Client: The target is the Legionella flagellar protein FlgN: MAKNNTWYGLNLLPIYVEIVESQLEAAHAQLEKLQAAESQIEGIDPRTLMRLNKLYSSQKMDNWVFFDQCKQWRNSNPNTEQLRLIAYVEKNAAQLDLISRQILVLIESLQQKRRQEMADTGFDWLLKTFSGKSR

The starting minibinder is: SEDEEEEDRELKRIYDRFASKILEYIEAQKEKDGGDDSDAFTPSEIKVIMHRIKRKKEQLELIIELSKQLKKR

Here is the predicted structure of the unmutated complex.
């Protein structure tokens, strides 16, 4: 009986093509929305940023699996079309890795801006509360 | 805006198409059970595929949620 197999055969290659394409498309869309959020950080729910951080951190951990899976597929005697699809998955996974890192850096920057805004707002409130006195 | 709501519906349609395409492929492989490889997808393989589909759903949910927060401006 086969043990837990973390590396899959060439029969899953077409599915991985669809998966990596879809994940890359979603990552592009997410980066665009996060870039738009830079000018509107006051309206962004910090819980949403936390959920995004968890999701893309988990995705970054899984992303290297594409490269190791492709290495195993190359060792499985693929035909010419399968080699083309393996290269396509590798290319898209490399782009996904880069975009995932960009997203995580941007999330951290937005979280820092959110914390600074909260600190500044609290300081402004204290100044208005106490600076109205002649003391 | 109305454009942002249409974008959200388009993203949902893309997810539904993606999920349906993957599930259709899984079902087609089960029907090839008597082919050159008598194995359909294993439970472990299906679990990995379903995990990836679920992650895609979470990705789209967060894109939509962030878009809604931006639209309140």
């Amino acid at each position: 009986m086969a043990k837990n197999n973390t590396w899959y055969g060439l029969n899953l290659l077409p599915i991985y093509v669809e998966i990596v394409e879809s994940q890359l498309e979603a990552a592009h869309a997410q980066l665009e929305k996060l870039q738009a959020a830079e000018s509107q950080i006051e309206g962004i729910d910090p819980r949403t940023l936390m959920r995004l951080n968890k999701l893309y951190s988990s995705q970054k951990m899984d992303n290297w699996v594409f490269f190791d899976q492709c290495k195993q597929w190359r060792n499985s005697n693929p035909n010419t079309e399968q080699l083309r699809l393996i290269a396509y998955v590798e290319k898209n996974a490399a782009q996904l890795d880069l975009i995932s890192r960009q997203i995580l850096v941007l999330i951290e920057s937005l979280q820092q801006k959110r914390r600074q805004e909260m600190a500044d707002t609290g300081f402004d409130w204290l100044l208005k509360t106490f600076s109205g006195k002649s003391r | 805006s109305e454009d942002e709501e249409e974008e959200d519906r388009e993203l949902k349609r893309i997810y539904d198409r993606f999920a349906s395409k993957i599930l259709e492929y899984i079902e087609a492989q089960k029907e090839k059970d008597g082919g050159d490889d008598s194995d359909a997808f294993t439970p472990s393989e299906i679990k990995v595929i379903m995990h990836r589909i679920k992650r895609k759903k979470e990705q789209l949910e967060l894109i939509i949620e962030l878009s809604k927060q931006l639209k309140k401006r």

Every structure and binding effect here is a computed prediction, with no binder made or measured.

The first mutant carries I26V and L70K. Binder I26 grazes the target's I15, while L70 lies against its K33, A36, A37, Q40 and I44.

Consultant: It is predicted to bind more weakly. V26 has no stable contact, and K70 keeps only A36. Lysine probably suits this largely nonpolar patch poorly, especially beside positive K33. The starting design remains the reference.

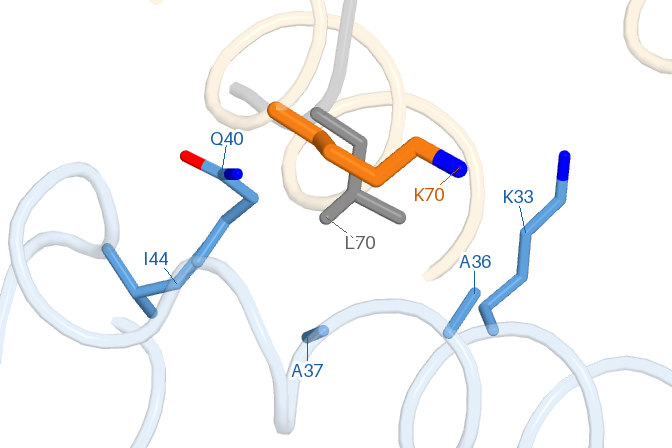
L70K by target K33, A36, A37, Q40 and I44, with old side chains gray, new ones orange and target residues blue. Each close-up shows one of several predicted models, with close polar atoms joined by dashes; a bond that most other predictions lack is treated as absent in the text.

Client: What about R55K, K56Q and R73Q? R55 meets the target's S58, Q59 and D62, K56 hydrogen-bonds to its S22, and R73 touches its Q40.

Consultant: Predicted affinity increases, making this the reference. K55 retains the S58 hydrogen bond and D62 salt bridge, and Q73 stays on Q40. Q56 holds S22 and adds target Q23, which may help, though the mutations can't be separated.

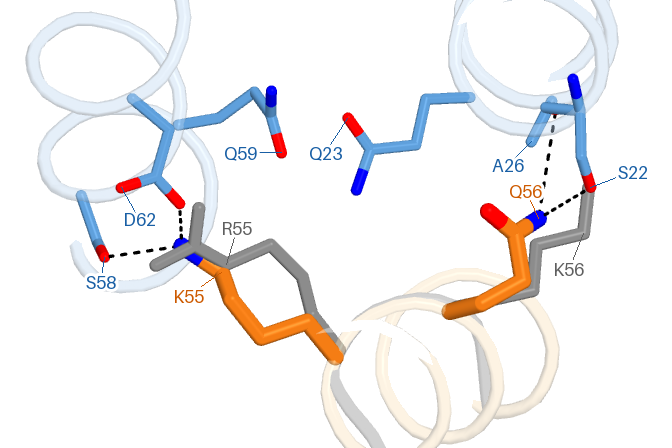
R55K and K56Q near target S22, Q23, S58, Q59 and D62.

Client: And Q56K, L62W and L70K? Q56 touches target S22 and Q23, L62 rests on target R51, L52 and L55, and L70 covers the patch around A36.

Consultant: The modelled interface deteriorates sharply, and the reference stands. The binder can't be placed reliably, so there are no contacts to interpret. Tryptophan may be too bulky, and both lysines appear in earlier, lower-ranked designs.

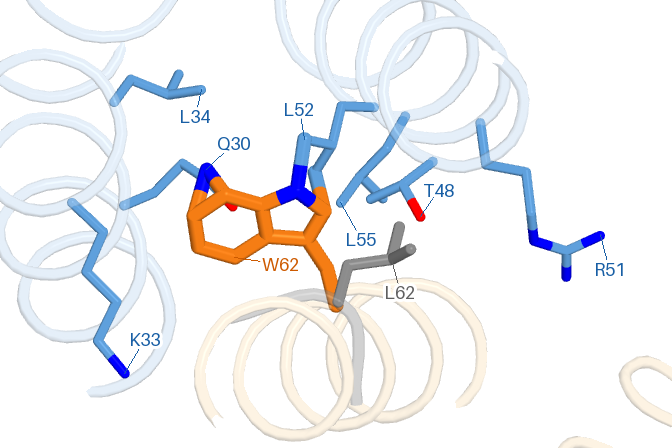
L62W near target R51, L52 and L55.

Client: How do Y25H and V48F fare? Y25 touches the target's I15, and V48 its Y8.

Consultant: This mutant is predicted to bind more tightly and becomes the reference. H25 contacts target P14 and I15, while F48 spans Y8, Y16 and I19. The larger ring plausibly fills hydrophobic space that valine leaves empty, though H25 may contribute.

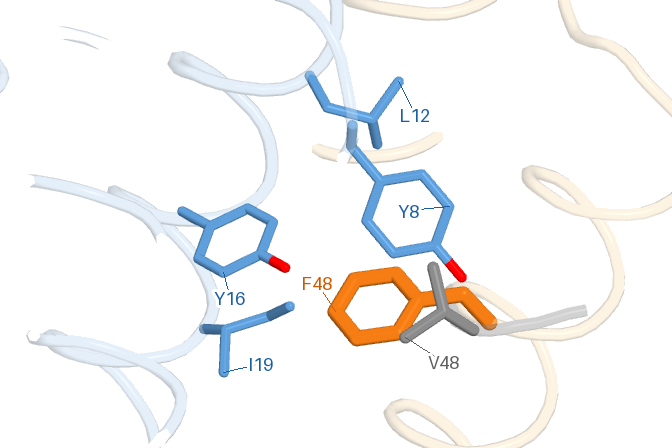
V48F among target Y8, L12, Y16 and I19.

Client: Next are F41L and E45V. Loop residue F41 sits on target L12 and I15; E45 touches Y8 and L12 and hydrogen-bonds to N11.

Consultant: Predicted affinity decreases, so neither is kept. L41 only brushes L12, and V45 loses Y8 and N11. The smaller side chains seem to leave this end of the site underfilled.

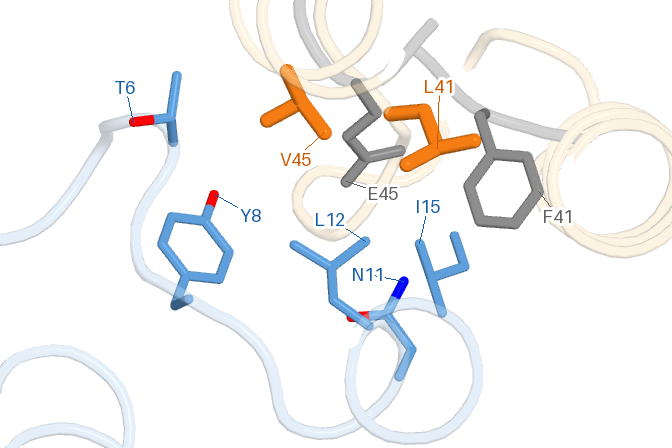
E45V and F41L near target Y8, N11, L12 and I15.

Client: What of F18V, S67M and Q73E? F18 covers the target's E18, I19 and S22, S67 touches its K33, and Q73 contacts G43 and hydrogen-bonds to the Q40 backbone.

Consultant: The modelled interface deteriorates, and the reference stays. M67 still meets K33, but V18 reaches only S22, and E73 hardly contacts Q40. Either loss could be responsible.

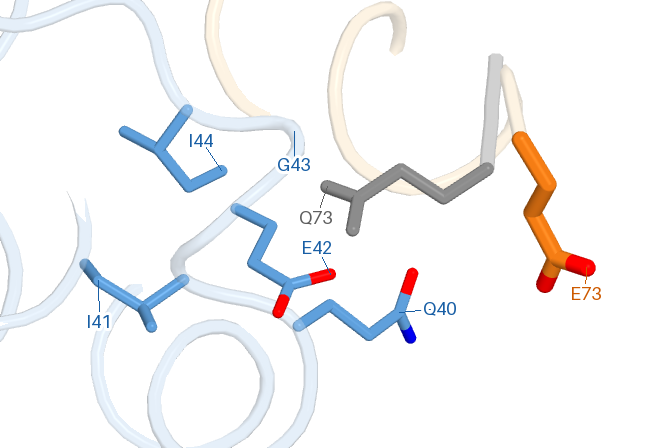
Q73E near target Q40 and G43.

Client: Take E7T, S44E and I63P. E7 forms a salt bridge with target K33, S44 skims T6 and Y8, and I63 meets A26 and Q30.

Consultant: Predicted affinity is about the same, and none is adopted. T7 touches K33, E44 has no lasting partner, and P63 keeps only Q30. Proline usually strains a helix, so opposing effects may be cancelling.

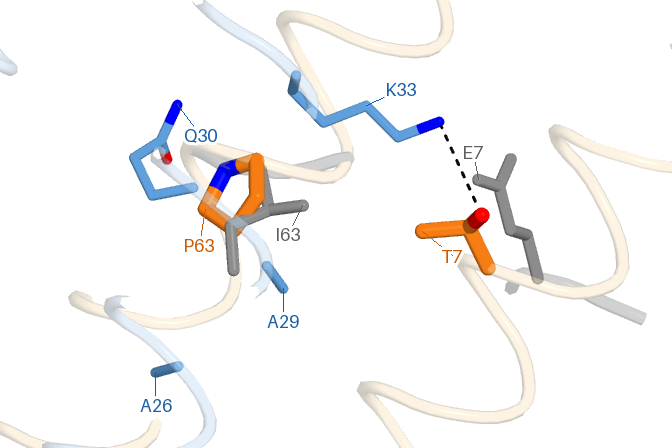
I63P and E7T near target A26, Q30 and K33.

Client: And F18W with L62T? F18 lies over the target's E18, I19 and S22, and L62 over its R51, L52 and L55.

Consultant: The pair is predicted to bind more weakly and is dropped. W18 adds hydrogen bonds to S22 and the E18 backbone; T62 bonds to Q30 but loses R51. The new polar contacts may not repay the loss of leucine's hydrophobic bulk.

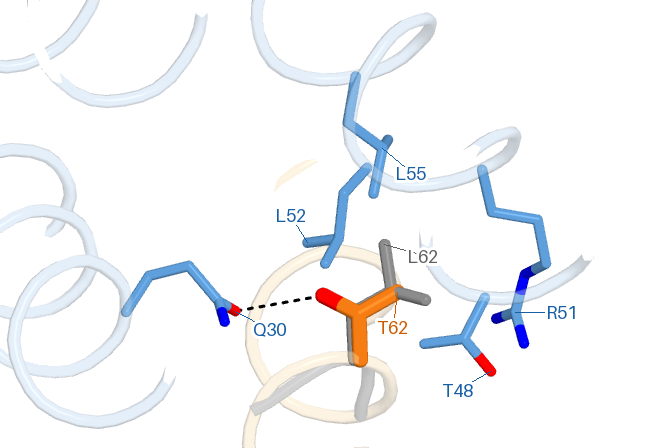
L62T near target Q30, R51, L52 and L55.

Client: What happens with K21H and S67W? K21 touches target E18, and S67 target K33.

Consultant: The modelled interface is essentially unchanged, as is the reference. H21 gains a hydrogen bond to E18, and W67 finds no partner beyond K33. Both positions seem tolerant.

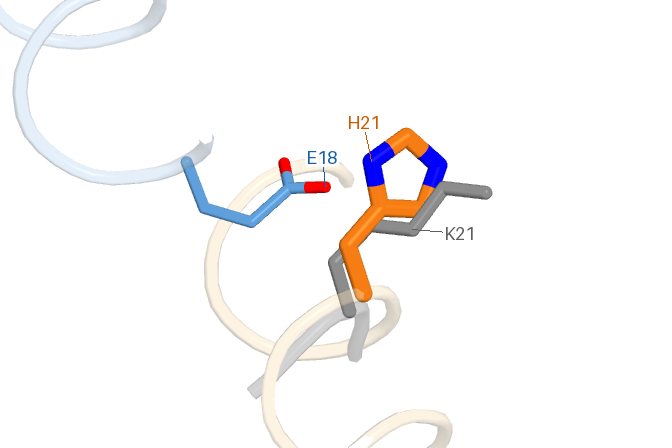
K21H beside target E18.

Client: Now E6K and E7T. E6 has no consistent target contact, while E7 pairs with the target's K33.

Consultant: Predicted affinity increases, and both enter the reference. T7 touches and hydrogen-bonds to K33, while K6 has no regular partner. The contacts don't readily explain this, and E7T earlier belonged to a neutral mutant. Reduced negative charge on the binder's acidic tip might matter.

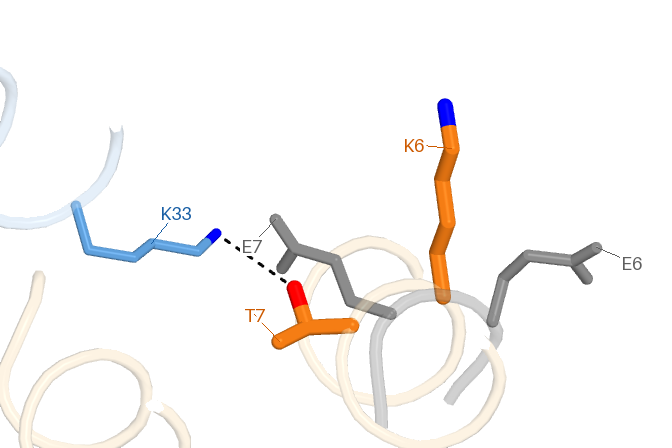
E7T and E6K with target K33.

Client: How about R52A and Q59M? R52 touches target I19, hydrogen-bonds to Q23 and forms a salt bridge with D62. Binder Q59 lies by A26 and L55, bonding to Y56 and the Q23 backbone.

Consultant: Binding is predicted to be weaker, so the reference holds. A52 retains only I19, and M59 keeps its neighbors without the hydrogen bonds. Stripping polar groups from the middle of the site is the likely cost.

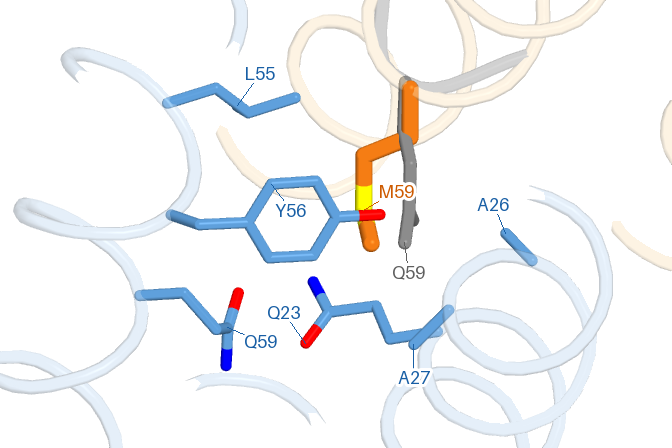
Q59M among target Q23, A26, L55 and Y56.

Client: And F18Y with Q56E? F18 contacts the target's E18, I19 and S22. Q56 rests against its Q23 and S22, bonding to the serine's side chain and backbone.

Consultant: The modelled interface deteriorates, and both are discarded. Y18 keeps the same partners. E56 hydrogen-bonds to S22 and Q23, but loses the backbone bond and its snug fit against Q23. Burying a charge there may be costly.

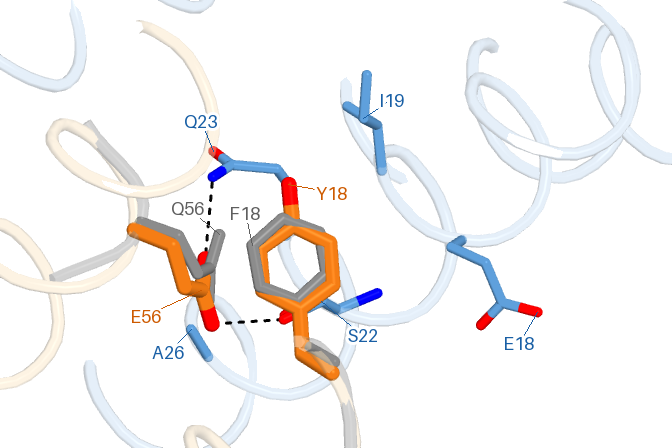
Q56E and F18Y near target E18, I19, S22 and Q23.

Client: Consider E45Q and Q56F. E45 meets target Y8, N11 and L12, and Q56 meets S22 and Q23.

Consultant: Predicted affinity holds steady, and the reference is retained. Q45 reproduces glutamate's contacts, suggesting the charge is dispensable. F56 covers S22 and Q23 without hydrogen bonds, so shape may matter most there.

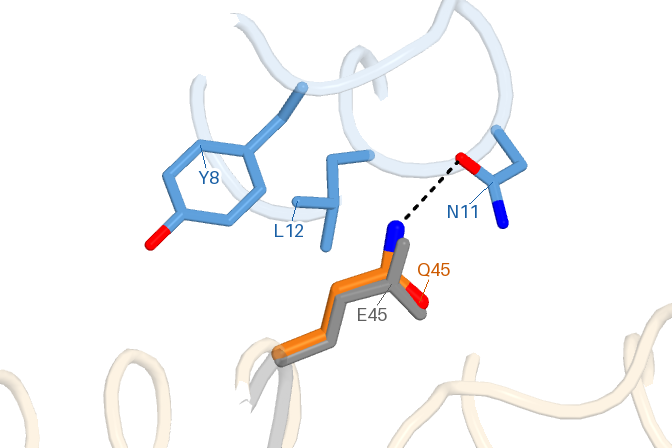
E45Q beside target Y8, N11 and L12.

Client: What about Q59R and L66M? Binder Q59 touches the target's Q23, A26, L55 and Y56, and L66 its K33, L34 and I44.

Consultant: This one is predicted to bind about as tightly and isn't adopted. R59 gives up A26 and Y56 but hydrogen-bonds to the target's own Q59, while M66 adds L52. Gains and losses may balance.

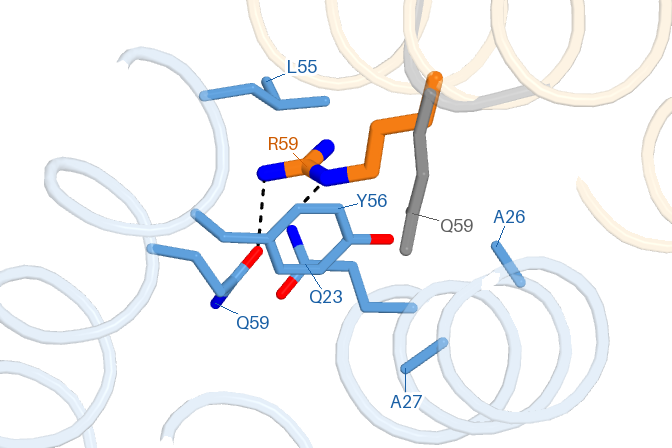
Q59R near target Q23, A26, L55, Y56 and Q59.

Client: Next come E45Y and L70Q. E45 bonds to target N11 beside Y8 and L12; L70 lies along K33, A36, A37 and Q40.

Consultant: Predicted affinity decreases steeply, leaving the reference in place. Y45 contacts W7 and L12, abandoning Y8 and N11, and Q70 keeps only the alanines. Loosening both ends of the interface together could explain the size of the drop.

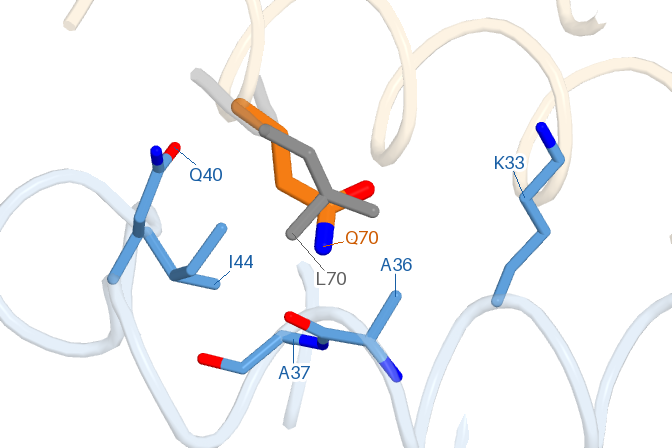
L70Q near target K33, A36, A37 and Q40.

Client: And Q56N with E65K? Q56 contacts target S22 and Q23. E65 bonds to T48 and forms a salt bridge with R51, though it sits near negative D45.

Consultant: The mutant is predicted to bind more weakly and is set aside. N56 bonds to S22 but seems too short for Q23. K65 loses T48 and brings positive charge near R51, probably causing repulsion.

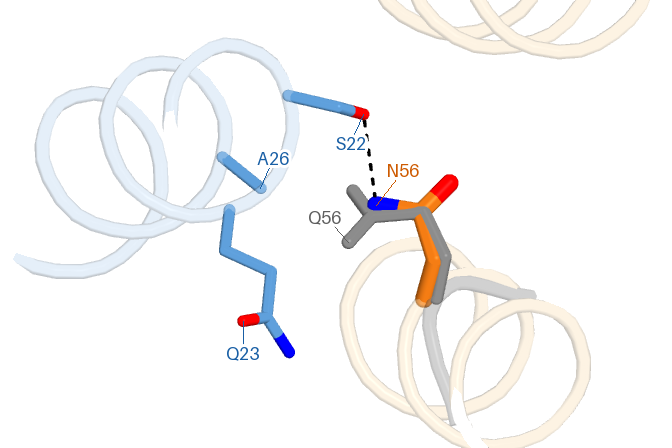
Q56N near target S22 and Q23.

Client: How do I14M and F41Y do? I14 touches the target's E25, and F41 its N11, L12 and I15.

Consultant: The modelled interface improves, and both join the reference. M14 stays on E25. Y41 keeps the ring's contacts and adds a hydrogen bond to the N11 backbone, the likeliest benefit, although methionine may share the credit.

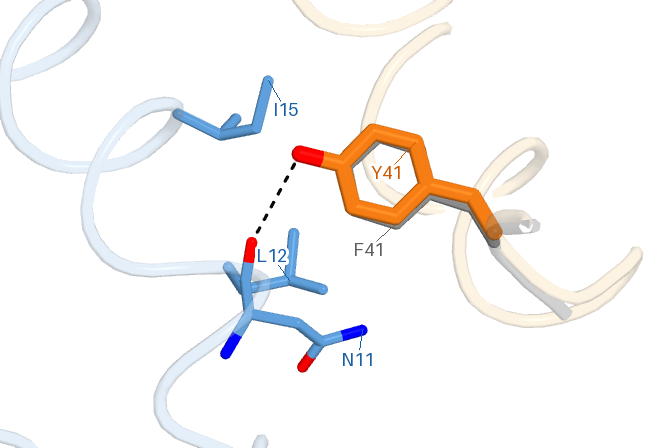
F41Y against target N11, L12 and I15.

Client: What of R52H and L66I? R52 touches target I19 and pairs with D62, while L66 sits against K33, L34 and I44.

Consultant: Predicted affinity decreases, so the reference is unchanged. H52 keeps I19, gains F66 and bonds to Q23, and I66 adds T48 and L52. However, the D62 salt bridge disappears, as with alanine, which may outweigh these additions.

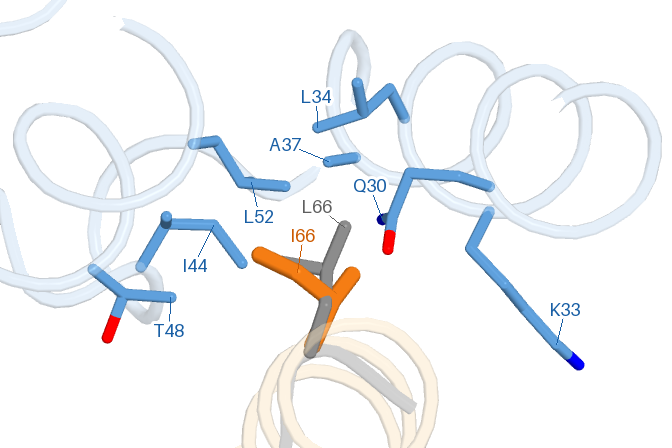
L66I among target K33, L34, I44, T48 and L52.

Client: And H25Q, E65W and L70Y? H25 touches target P14 and I15, E65 engages T48 and R51, and L70 covers K33, A36, A37 and Q40.

Consultant: The modelled interface is much the same, and none carries forward. Q25 keeps its partners, W65 holds T48 without the salt bridge, and Y70 trades K33 for I44. Tyrosine's ring apparently covers this patch as lysine and glutamine don't.

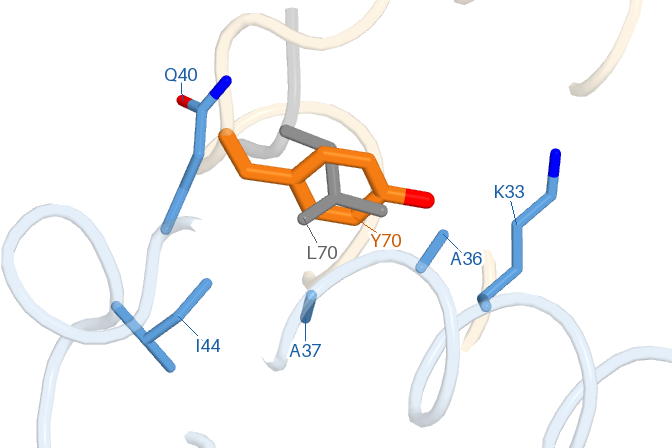
L70Y near target K33, A36, A37, Q40 and I44.

Client: Which design is best overall?

Consultant: The current reference, predicted to bind far more tightly than the start, with a confidently modelled interface. It carries E6K, E7T, I14M, Y25H, F41Y, V48F, R55K, K56Q and R73Q.

Its sequence is: SEDEEKTDRELKRMYDRFASKILEHIEAQKEKDGGDDSDAYTPSEIKFIMHRIKKQKEQLELIIELSKQLKKQ

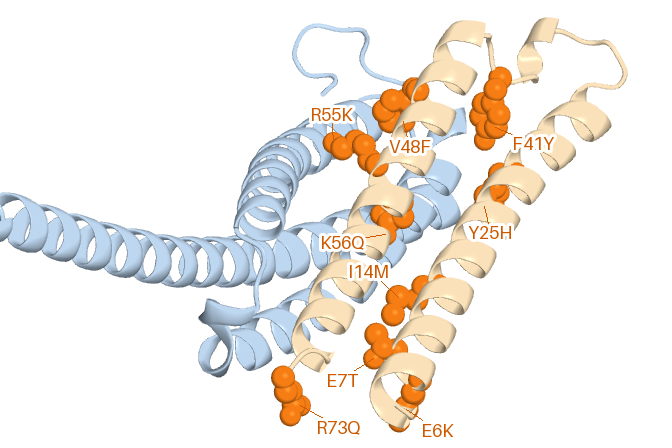
The final complex, with the target pale blue, the binder pale orange and changed side chains as orange spheres.

Client: So what does FlgN want from a binder?

Consultant: Mutations came in groups, so single-position preferences are inferences. At one end, the predictions favor aromatic rings at binder positions 41 and 48, covering the target's Y8, L12, I15, Y16 and I19. Tyrosine at 41 also bonds to target N11, as does glutamate or glutamine at 45.

In the middle, they favor phenylalanine at 18, arginine at 52 facing target D62, an uncharged side chain at 56 long enough to lie against target Q23, and a hydrogen-bonding one at 59. At the other end, they favor hydrophobic coverage: leucine at 62, leucine or methionine at 66, and leucine or tyrosine at 70.

They argue against shrinking binder residues 18, 41 or 62, charge at 56, lysine or glutamine at 70, and lysine at 65 beside target R51. Extra hydrogen bonds alone don't reliably raise predicted affinity, especially when close nonpolar contact is lost.